Biochemist: The target is a helix-turn-helix protein: MGKFPERLRKLREERKMKRYILSQVCGLHSDAIRRYERGESEPDLASIIAIANFFEVSLDYLVGRADYR

The starting binder is a nanobody, numbered sequentially: QVQLVESGGGLVQAGGSLRLSCTASGRTFGIESMAWFRQAPGKEREFLATVLWSSGSTYYMDSVKGRFTISRDKGKNTVYLQMDSLKPEDTAVYYCTALDGGYGGTFYWGQGTQVTVSS

Predicted complex (target, then binder):
């Protein structure tokens, strides 16, 4: 998950979204995005897919395997 | 799997109100939340508000908080967006979405309904 916390934060901030709102719209616990951005936990497969789908970006971008979305 | 049909869009003068509706059909028992987005010409799609299906809890972006109200009727599988104090900047195609947790976190999208606010 090397670049994931950083890329998650960038995508969220581009849309001016609060962390807990993004958690709720993606069907996650309210604290999930905060913990992901701080590197305190990692999403399971369903969670990272929901995040990618919400932002309409590839999983490869999110996890740092690609530099473009 | 899940089909979403929006209605209630139209032309309205600035300061006016509209109420959008979106009804879900198909395999709807897995819906965890429904939400509204909009897309103005030449702009990226913008998230507006979501309602959690089970609890009814609502969450809003600051850009619409206080002017827009999301609500749902579980019995009708319908989500609403009440839009008050409309501004020309609210002109956009409005999209309903549903998050289905039973299919790997899939977002379903409606076709969109046009809202045009004239000054």
């Amino acid at each position: 998950m090397g670049k994931f916390p950083e890329r998650l934060r960038k995508l969220r901030e581009e849309r001016k979204m609060k962390r807990y709102i993004l958690s709720q719209v993606c069907g996650l616990h309210s604290d999930a995005i905060r913990r992901y951005e701080r590197g305190e936990s990692e999403p399971d497969l369903a969670s990272i897919i929901a995040i990618a789908n919400f932002f309409e970006v590839s999983l490869d971008y999110l996890v740092g395997r690609a530099d473009y979305r | 799997q899940v089909q979403l049909v929006e209605s209630g869009g139209g032309l309205v003068q600035a300061g006016g109100s509209l109420r959008l509706s979106c009804t879900a059909s198909g395999r709807t028992f897995g819906i965890e939340s429904m939400a509204w987005f909009r897309q103005a010409p030449g702009k990226e799609r913008e998230f507006l508000a979501t309602v959690l299906w089970s609890s009814g809890s609502t969450y809003y972006m600051d850009s619409v908080k206080g002017r827009f109200t999301i609500s749902r009727d579980k019995g009708k599988n319908t989500v609403y967006l009440q839009m008050d104090s409309l501004k020309p900047e609210d002109t956009a195609v409005y999209y309903c979405t549903a998050l289905d947790g039973g299919y790997g976190g899939t977002f379903y999208w409606g076709q969109g309904t046009q809202v045009t606010v004239s000054s």

Structural biologist: Every structure and binding outcome here comes from computation rather than experiment.

Biochemist: Does the binder swap Thr106Ile push affinity up or down?

Structural biologist: Far down, by prediction. Thr106 in CDR3 only grazes target Asn53, yet with isoleucine the binder has no reliable placement. So slight a contact doesn't explain the loss.

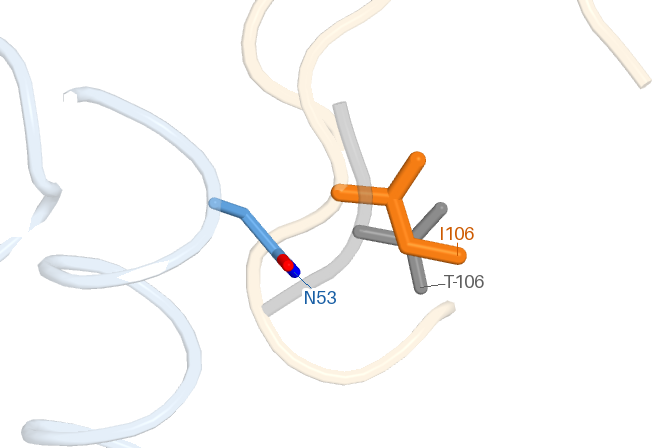
Thr106Ile beside target Asn53, with the old side chain gray, the new one orange and the target blue. Dashes in these pictures mark polar contacts in a single prediction; the text follows the consensus of the predictions, so the two can differ.

Biochemist: How does Tyr59Ser fare against the reference, our best design so far?

Structural biologist: It is predicted to fare far worse. Tyr59 in CDR2 rests against target Tyr20, Ile21 and Gln24, whereas serine offers only a hydrogen bond to Gln24. Binder Phe107 gains target Val25, but binder Glu44 and Phe47 lose target Arg15 and Phe54, respectively. One hydrogen bond apparently cannot replace the ring's broad surface.

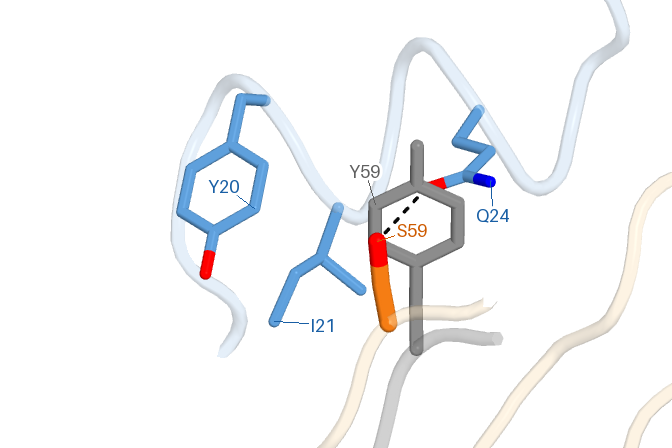
Tyr59Ser with target Tyr20, Ile21 and Gln24.

Biochemist: Is it true that Glu32Ser would leave binding unaffected?

Structural biologist: No, predicted binding drops steeply. Glu32 in CDR1 just brushes target Gly27, which doesn't explain why the mutant lacks a convincing fit.

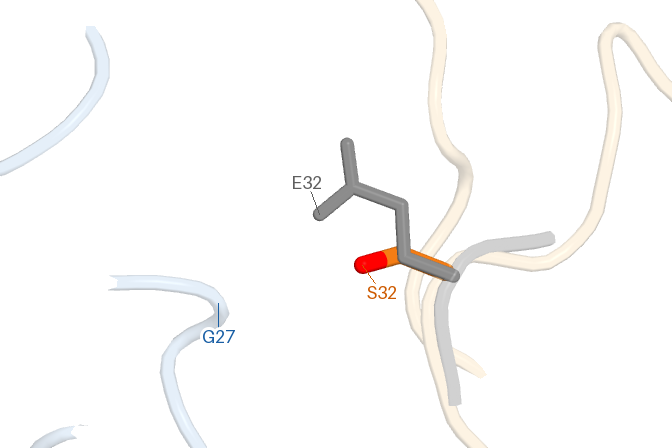
Glu32Ser overlaid on the reference pose, near target Gly27.

Biochemist: Is Ser33Gly + Tyr59Trp + Gly104Asp + Thr106Phe likely to hurt the interaction?

Structural biologist: Yes, the expected damage is severe, with no clear binding arrangement. The swaps alter Tyr59's packing and light contacts with target Val25, Ala46, Ile49 and Asn53 together, so none can be blamed alone.

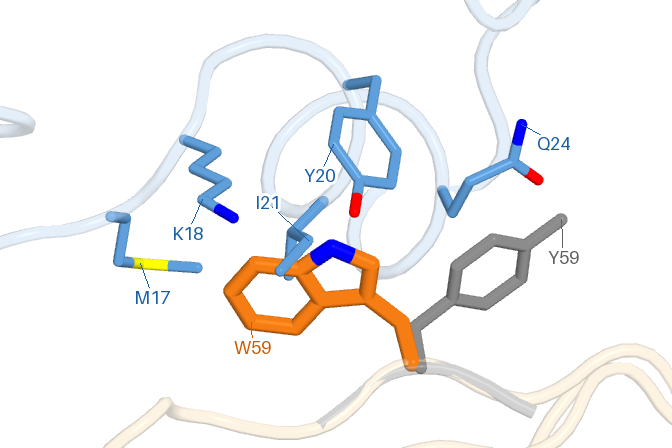
Tyr59Trp overlaid on the reference pose, near target Tyr20, Ile21 and Gln24.

Biochemist: Does Leu99Tyr sacrifice binding strength?

Structural biologist: Yes, much of the predicted strength goes. Leu99 in CDR3 nestles against target Cys26, and the mutant's placement is uncertain. Tyrosine's larger, rigid ring may not fit there.

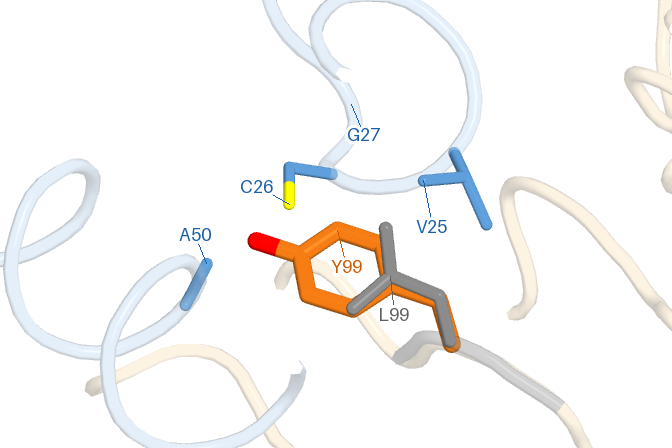
Leu99Tyr overlaid on the reference pose, near target Val25, Cys26, Gly27 and Ala50.

Biochemist: Which way does Ser33Asp + Tyr59Arg + Gly105Met + Phe107Tyr push affinity?

Structural biologist: Sharply down in the predictions, leaving no dependable complex. In the reference, binder Gly105 makes a backbone hydrogen bond to target Asn53, and binder Phe107 lies against target Asn53 and Phe54. Added polarity near hydrophobic contacts could be costly, but no swap is isolated.

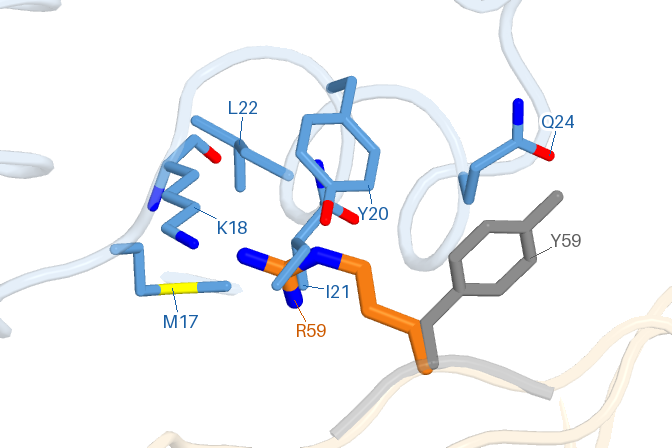
Tyr59Arg overlaid on the reference pose, near target Tyr20, Ile21 and Gln24.

Biochemist: How does Leu99Val + Gly104Ser + Gly105Ser + Phe107Leu compare with the reference?

Structural biologist: Far worse, as modelled, with no settled orientation. It shrinks the side chains meeting target Cys26 and Phe54 and removes two flexible glycines; either could matter.

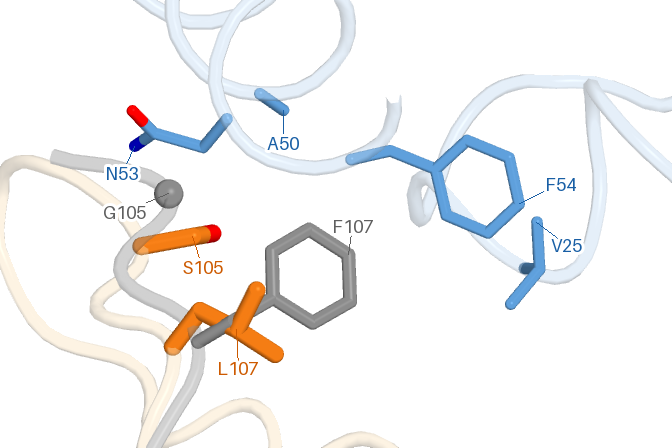
Phe107Leu and Gly105Ser overlaid on the reference pose, near target Asn53 and Phe54.

Biochemist: Would Glu32Tyr + Thr50Lys + Tyr59Asn + Gly105Arg leave binding unchanged?

Structural biologist: No, computed binding falls greatly, and no trustworthy fit emerges. Binder Thr50 sits against target Val25, an unpromising neighbour for charged lysine, and Tyr59's ring is lost too. The individual effects can't be separated.

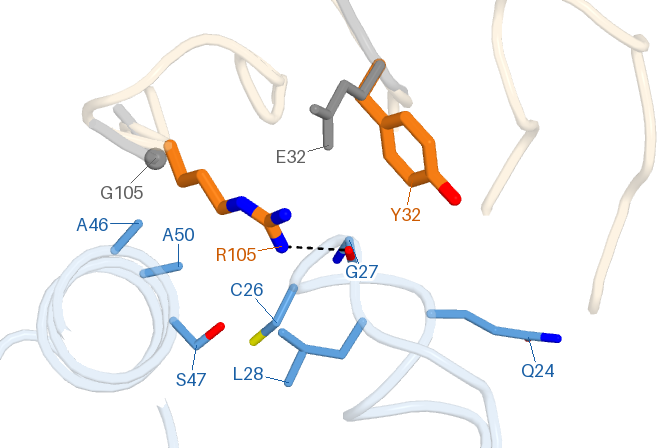
Gly105Arg and Glu32Tyr with target Cys26, Gly27, Ala46 and Ala50.

Biochemist: Should I expect Thr50Leu + Tyr59Leu + Leu99Asn + Gly105Ile to hurt?

Structural biologist: Yes, it is predicted to hurt badly. The binder sits differently: Leu50 keeps target Val25 and adds Ile21, but Leu59 moves to target Met17 and Phe54. Asn99 leaves target Cys26 for Tyr20 and Gln24, while Ile105 trades target Asn53 for Tyr20 and Ser30. These new contacts seem poor substitutes.

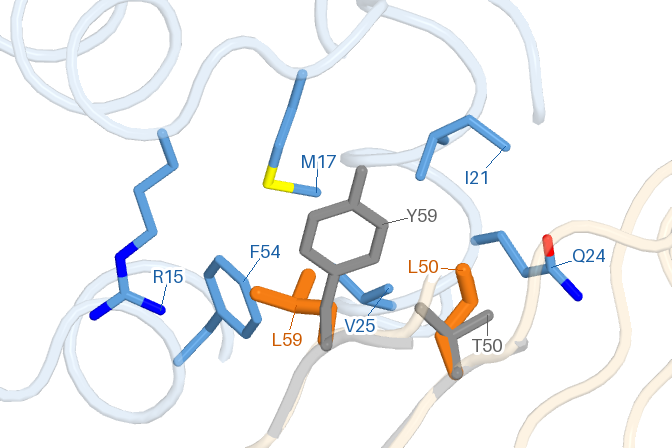
Tyr59Leu and Thr50Leu near target Met17, Ile21, Val25 and Phe54, with the old binder overlaid on the new pose.

Biochemist: Does Glu32Asp cost binding strength?

Structural biologist: No, predicted strength improves, and this mutant becomes the reference. Aspartate keeps the charge on a shorter side chain. Both residues merely skim target Gly27, so the contacts leave the gain unexplained.

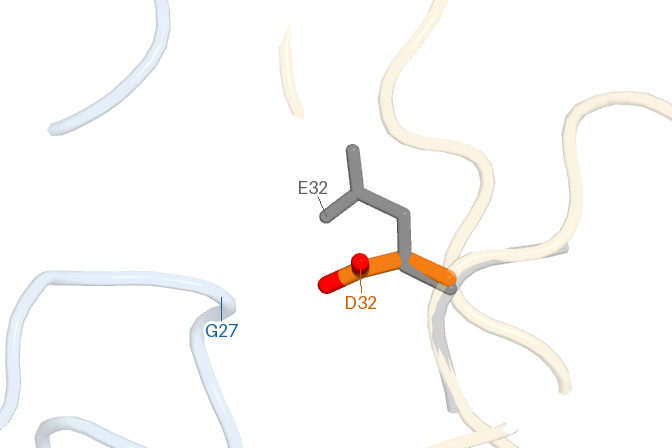
Glu32Asp beside target Gly27.

Biochemist: With Asp32 in the binder, does Leu99Tyr move affinity up or down?

Structural biologist: Far down again, by prediction. Leucine's contact with target Cys26 gives way to an uncertain placement, reinforcing the suspicion that tyrosine is too bulky.

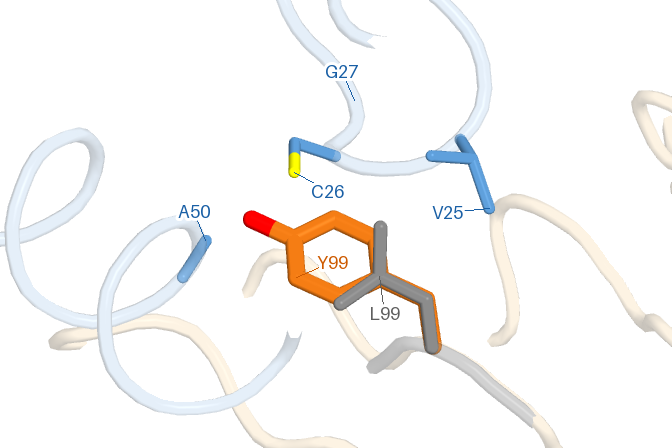
Leu99Tyr overlaid on the reference pose, near target Val25, Cys26, Gly27 and Ala50.

Biochemist: How does Thr106Leu fare against the reference?

Structural biologist: About equally in the predictions, so it isn't kept. Leucine, like threonine, only grazes target Asn53. The hydroxyl thus seems dispensable, leaving isoleucine's earlier result puzzling.

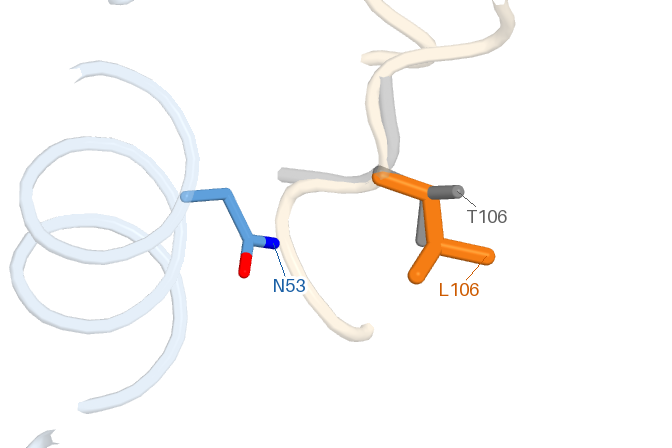
Thr106Leu beside target Asn53.

Biochemist: Is binding unaffected by Ser33Gly + Gly104Asp + Gly105Ser + Thr106Leu?

Structural biologist: No, expected binding plunges, without a well-defined complex. Thr106Leu is tolerated alone, so suspicion falls on the other swaps, which lie near target Val25 and the helix bearing Ala46 and Asn53.

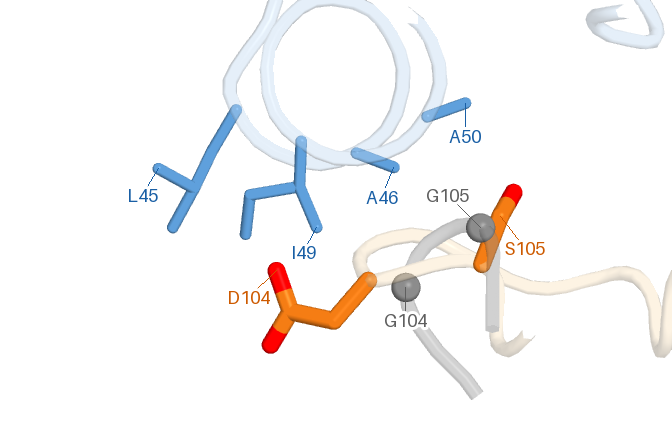
Gly104Asp and Gly105Ser overlaid on the reference pose, near target Ala46, Ile49 and Ala50.

Biochemist: Is Asp32Glu + Ser33Thr + Gly104Asp + Gly105Arg likely to harm the interaction?

Structural biologist: No, it is predicted to help, and this becomes the reference. Binder Arg105 retains glycine's backbone hydrogen bond to target Asn53, lies along target Ala46, Ile49 and Ala50, and hydrogen-bonds to the backbone of target Cys26. Arginine's hydrocarbon stem and polar tip plausibly suit that mixed surface.

Binder Thr33 presses against target Val25 and hydrogen-bonds to its backbone, where serine hardly reached. Binder Asp104 exchanges glycine's faint helix contacts for a backbone hydrogen bond to target Asn53, and binder Leu52 gains target Gln24. Restored Glu32 still skims target Gly27. No single swap can take the credit from this comparison.

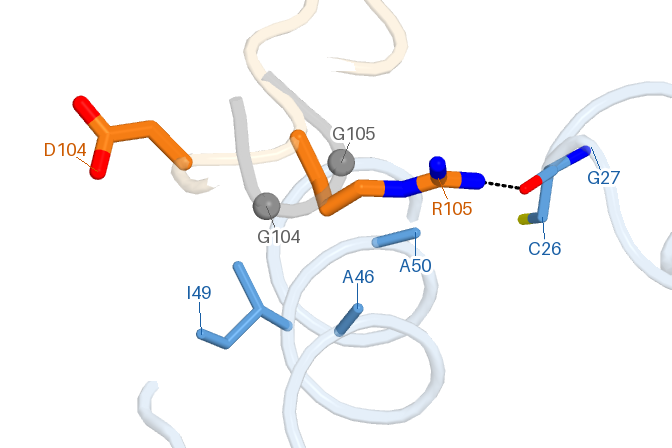
Gly105Arg and Gly104Asp with target Cys26, Ala46, Ile49 and Ala50.

Biochemist: Does Glu32Asp + Leu99Arg + Tyr103Ile + Thr106Ser sacrifice strength?

Structural biologist: Yes, the computed loss is large, with no credible placement. Binder Tyr103 has no consistent target contact, and positions 32 and 106 have only light ones. Replacing Leu99 with a long, charged residue beside target Cys26 is a plausible but unproven cause.

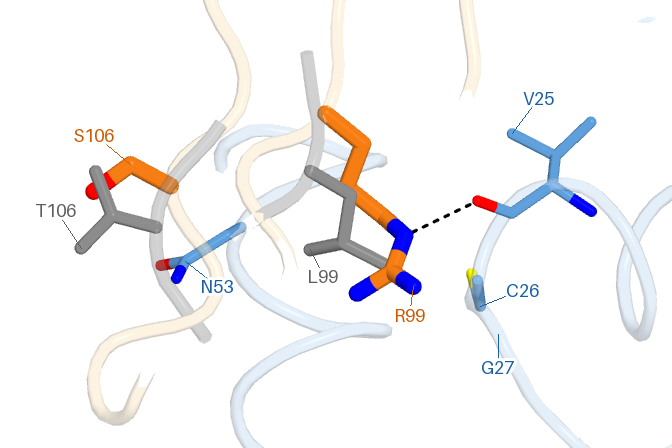
Leu99Arg and Thr106Ser with target Val25, Cys26, Gly27 and Asn53.

Biochemist: Does Arg105Gly send affinity up or down?

Structural biologist: Steeply down, as predicted, and the binder's position becomes uncertain. Glycine cannot supply arginine's side-chain contacts with target Cys26, Ala46, Ile49 and Ala50. This isolates Arg105 as important in this reference, although earlier references manage with glycine. Every mutant with Asp104 but without Arg105 fares poorly, so the aspartate may depend on its oppositely charged neighbour.

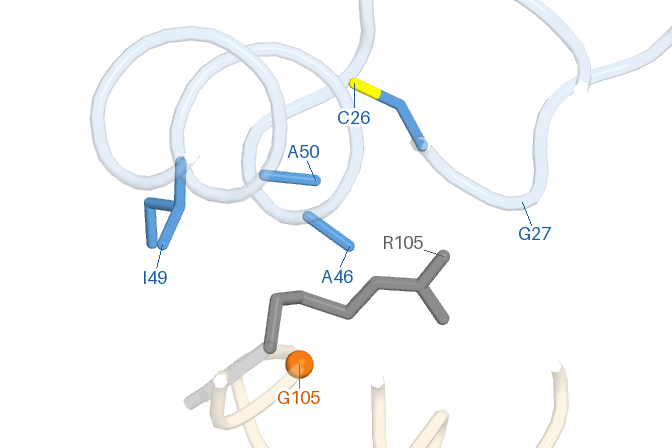
Arg105Gly overlaid on the reference pose, near target Cys26, Ala46, Ile49 and Ala50.

Biochemist: Which design is best overall?

Structural biologist: The starting nanobody with Ser33Thr + Gly104Asp + Gly105Arg. It is predicted to bind far better than the start, with a confidently modelled interface.

Its sequence is: QVQLVESGGGLVQAGGSLRLSCTASGRTFGIETMAWFRQAPGKEREFLATVLWSSGSTYYMDSVKGRFTISRDKGKNTVYLQMDSLKPEDTAVYYCTALDGGYDRTFYWGQGTQVTVSS

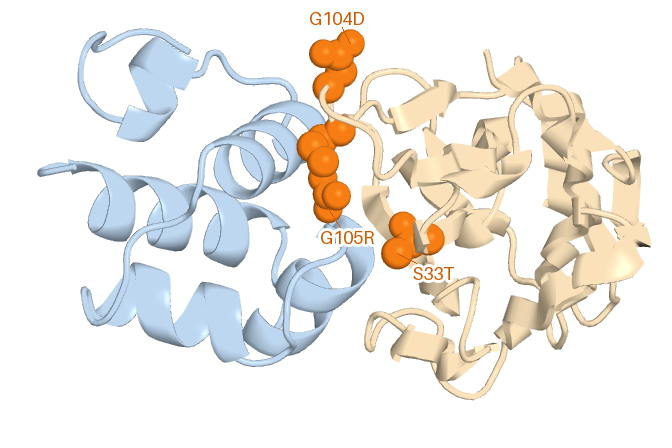
The final complex, with the target pale blue, the binder pale orange and side chains differing from the start as orange spheres.

Biochemist: What does this target want from a binder?

Structural biologist: The predictions favor hydrophobic coverage of its helices, supported by backbone hydrogen bonds. That means aromatic Tyr59 against target Tyr20, Ile21 and Gln24; compact Thr33 and Thr50 at target Val25; aliphatic Leu99 at target Cys26; and aromatic Phe107 at target Asn53 and Phe54. Beside binder Asp104, they favor long Arg105 across target Ala46, Ile49 and Ala50.

The binder's framework contributes too, though it is never varied here. Phe37, Phe47 and Met61 together cover target Met17, Ile21, Val25 and Phe54, while binder Arg45 and Asp62 form salt bridges with target Glu56 and Lys18, respectively.

In the binder, the predictions argue against serine at 32 or 59, tyrosine at 99, isoleucine at 106, and returning Arg105 to glycine. The preferences at 33, 50, 104 and 107 are less certain, because those positions change only in combination.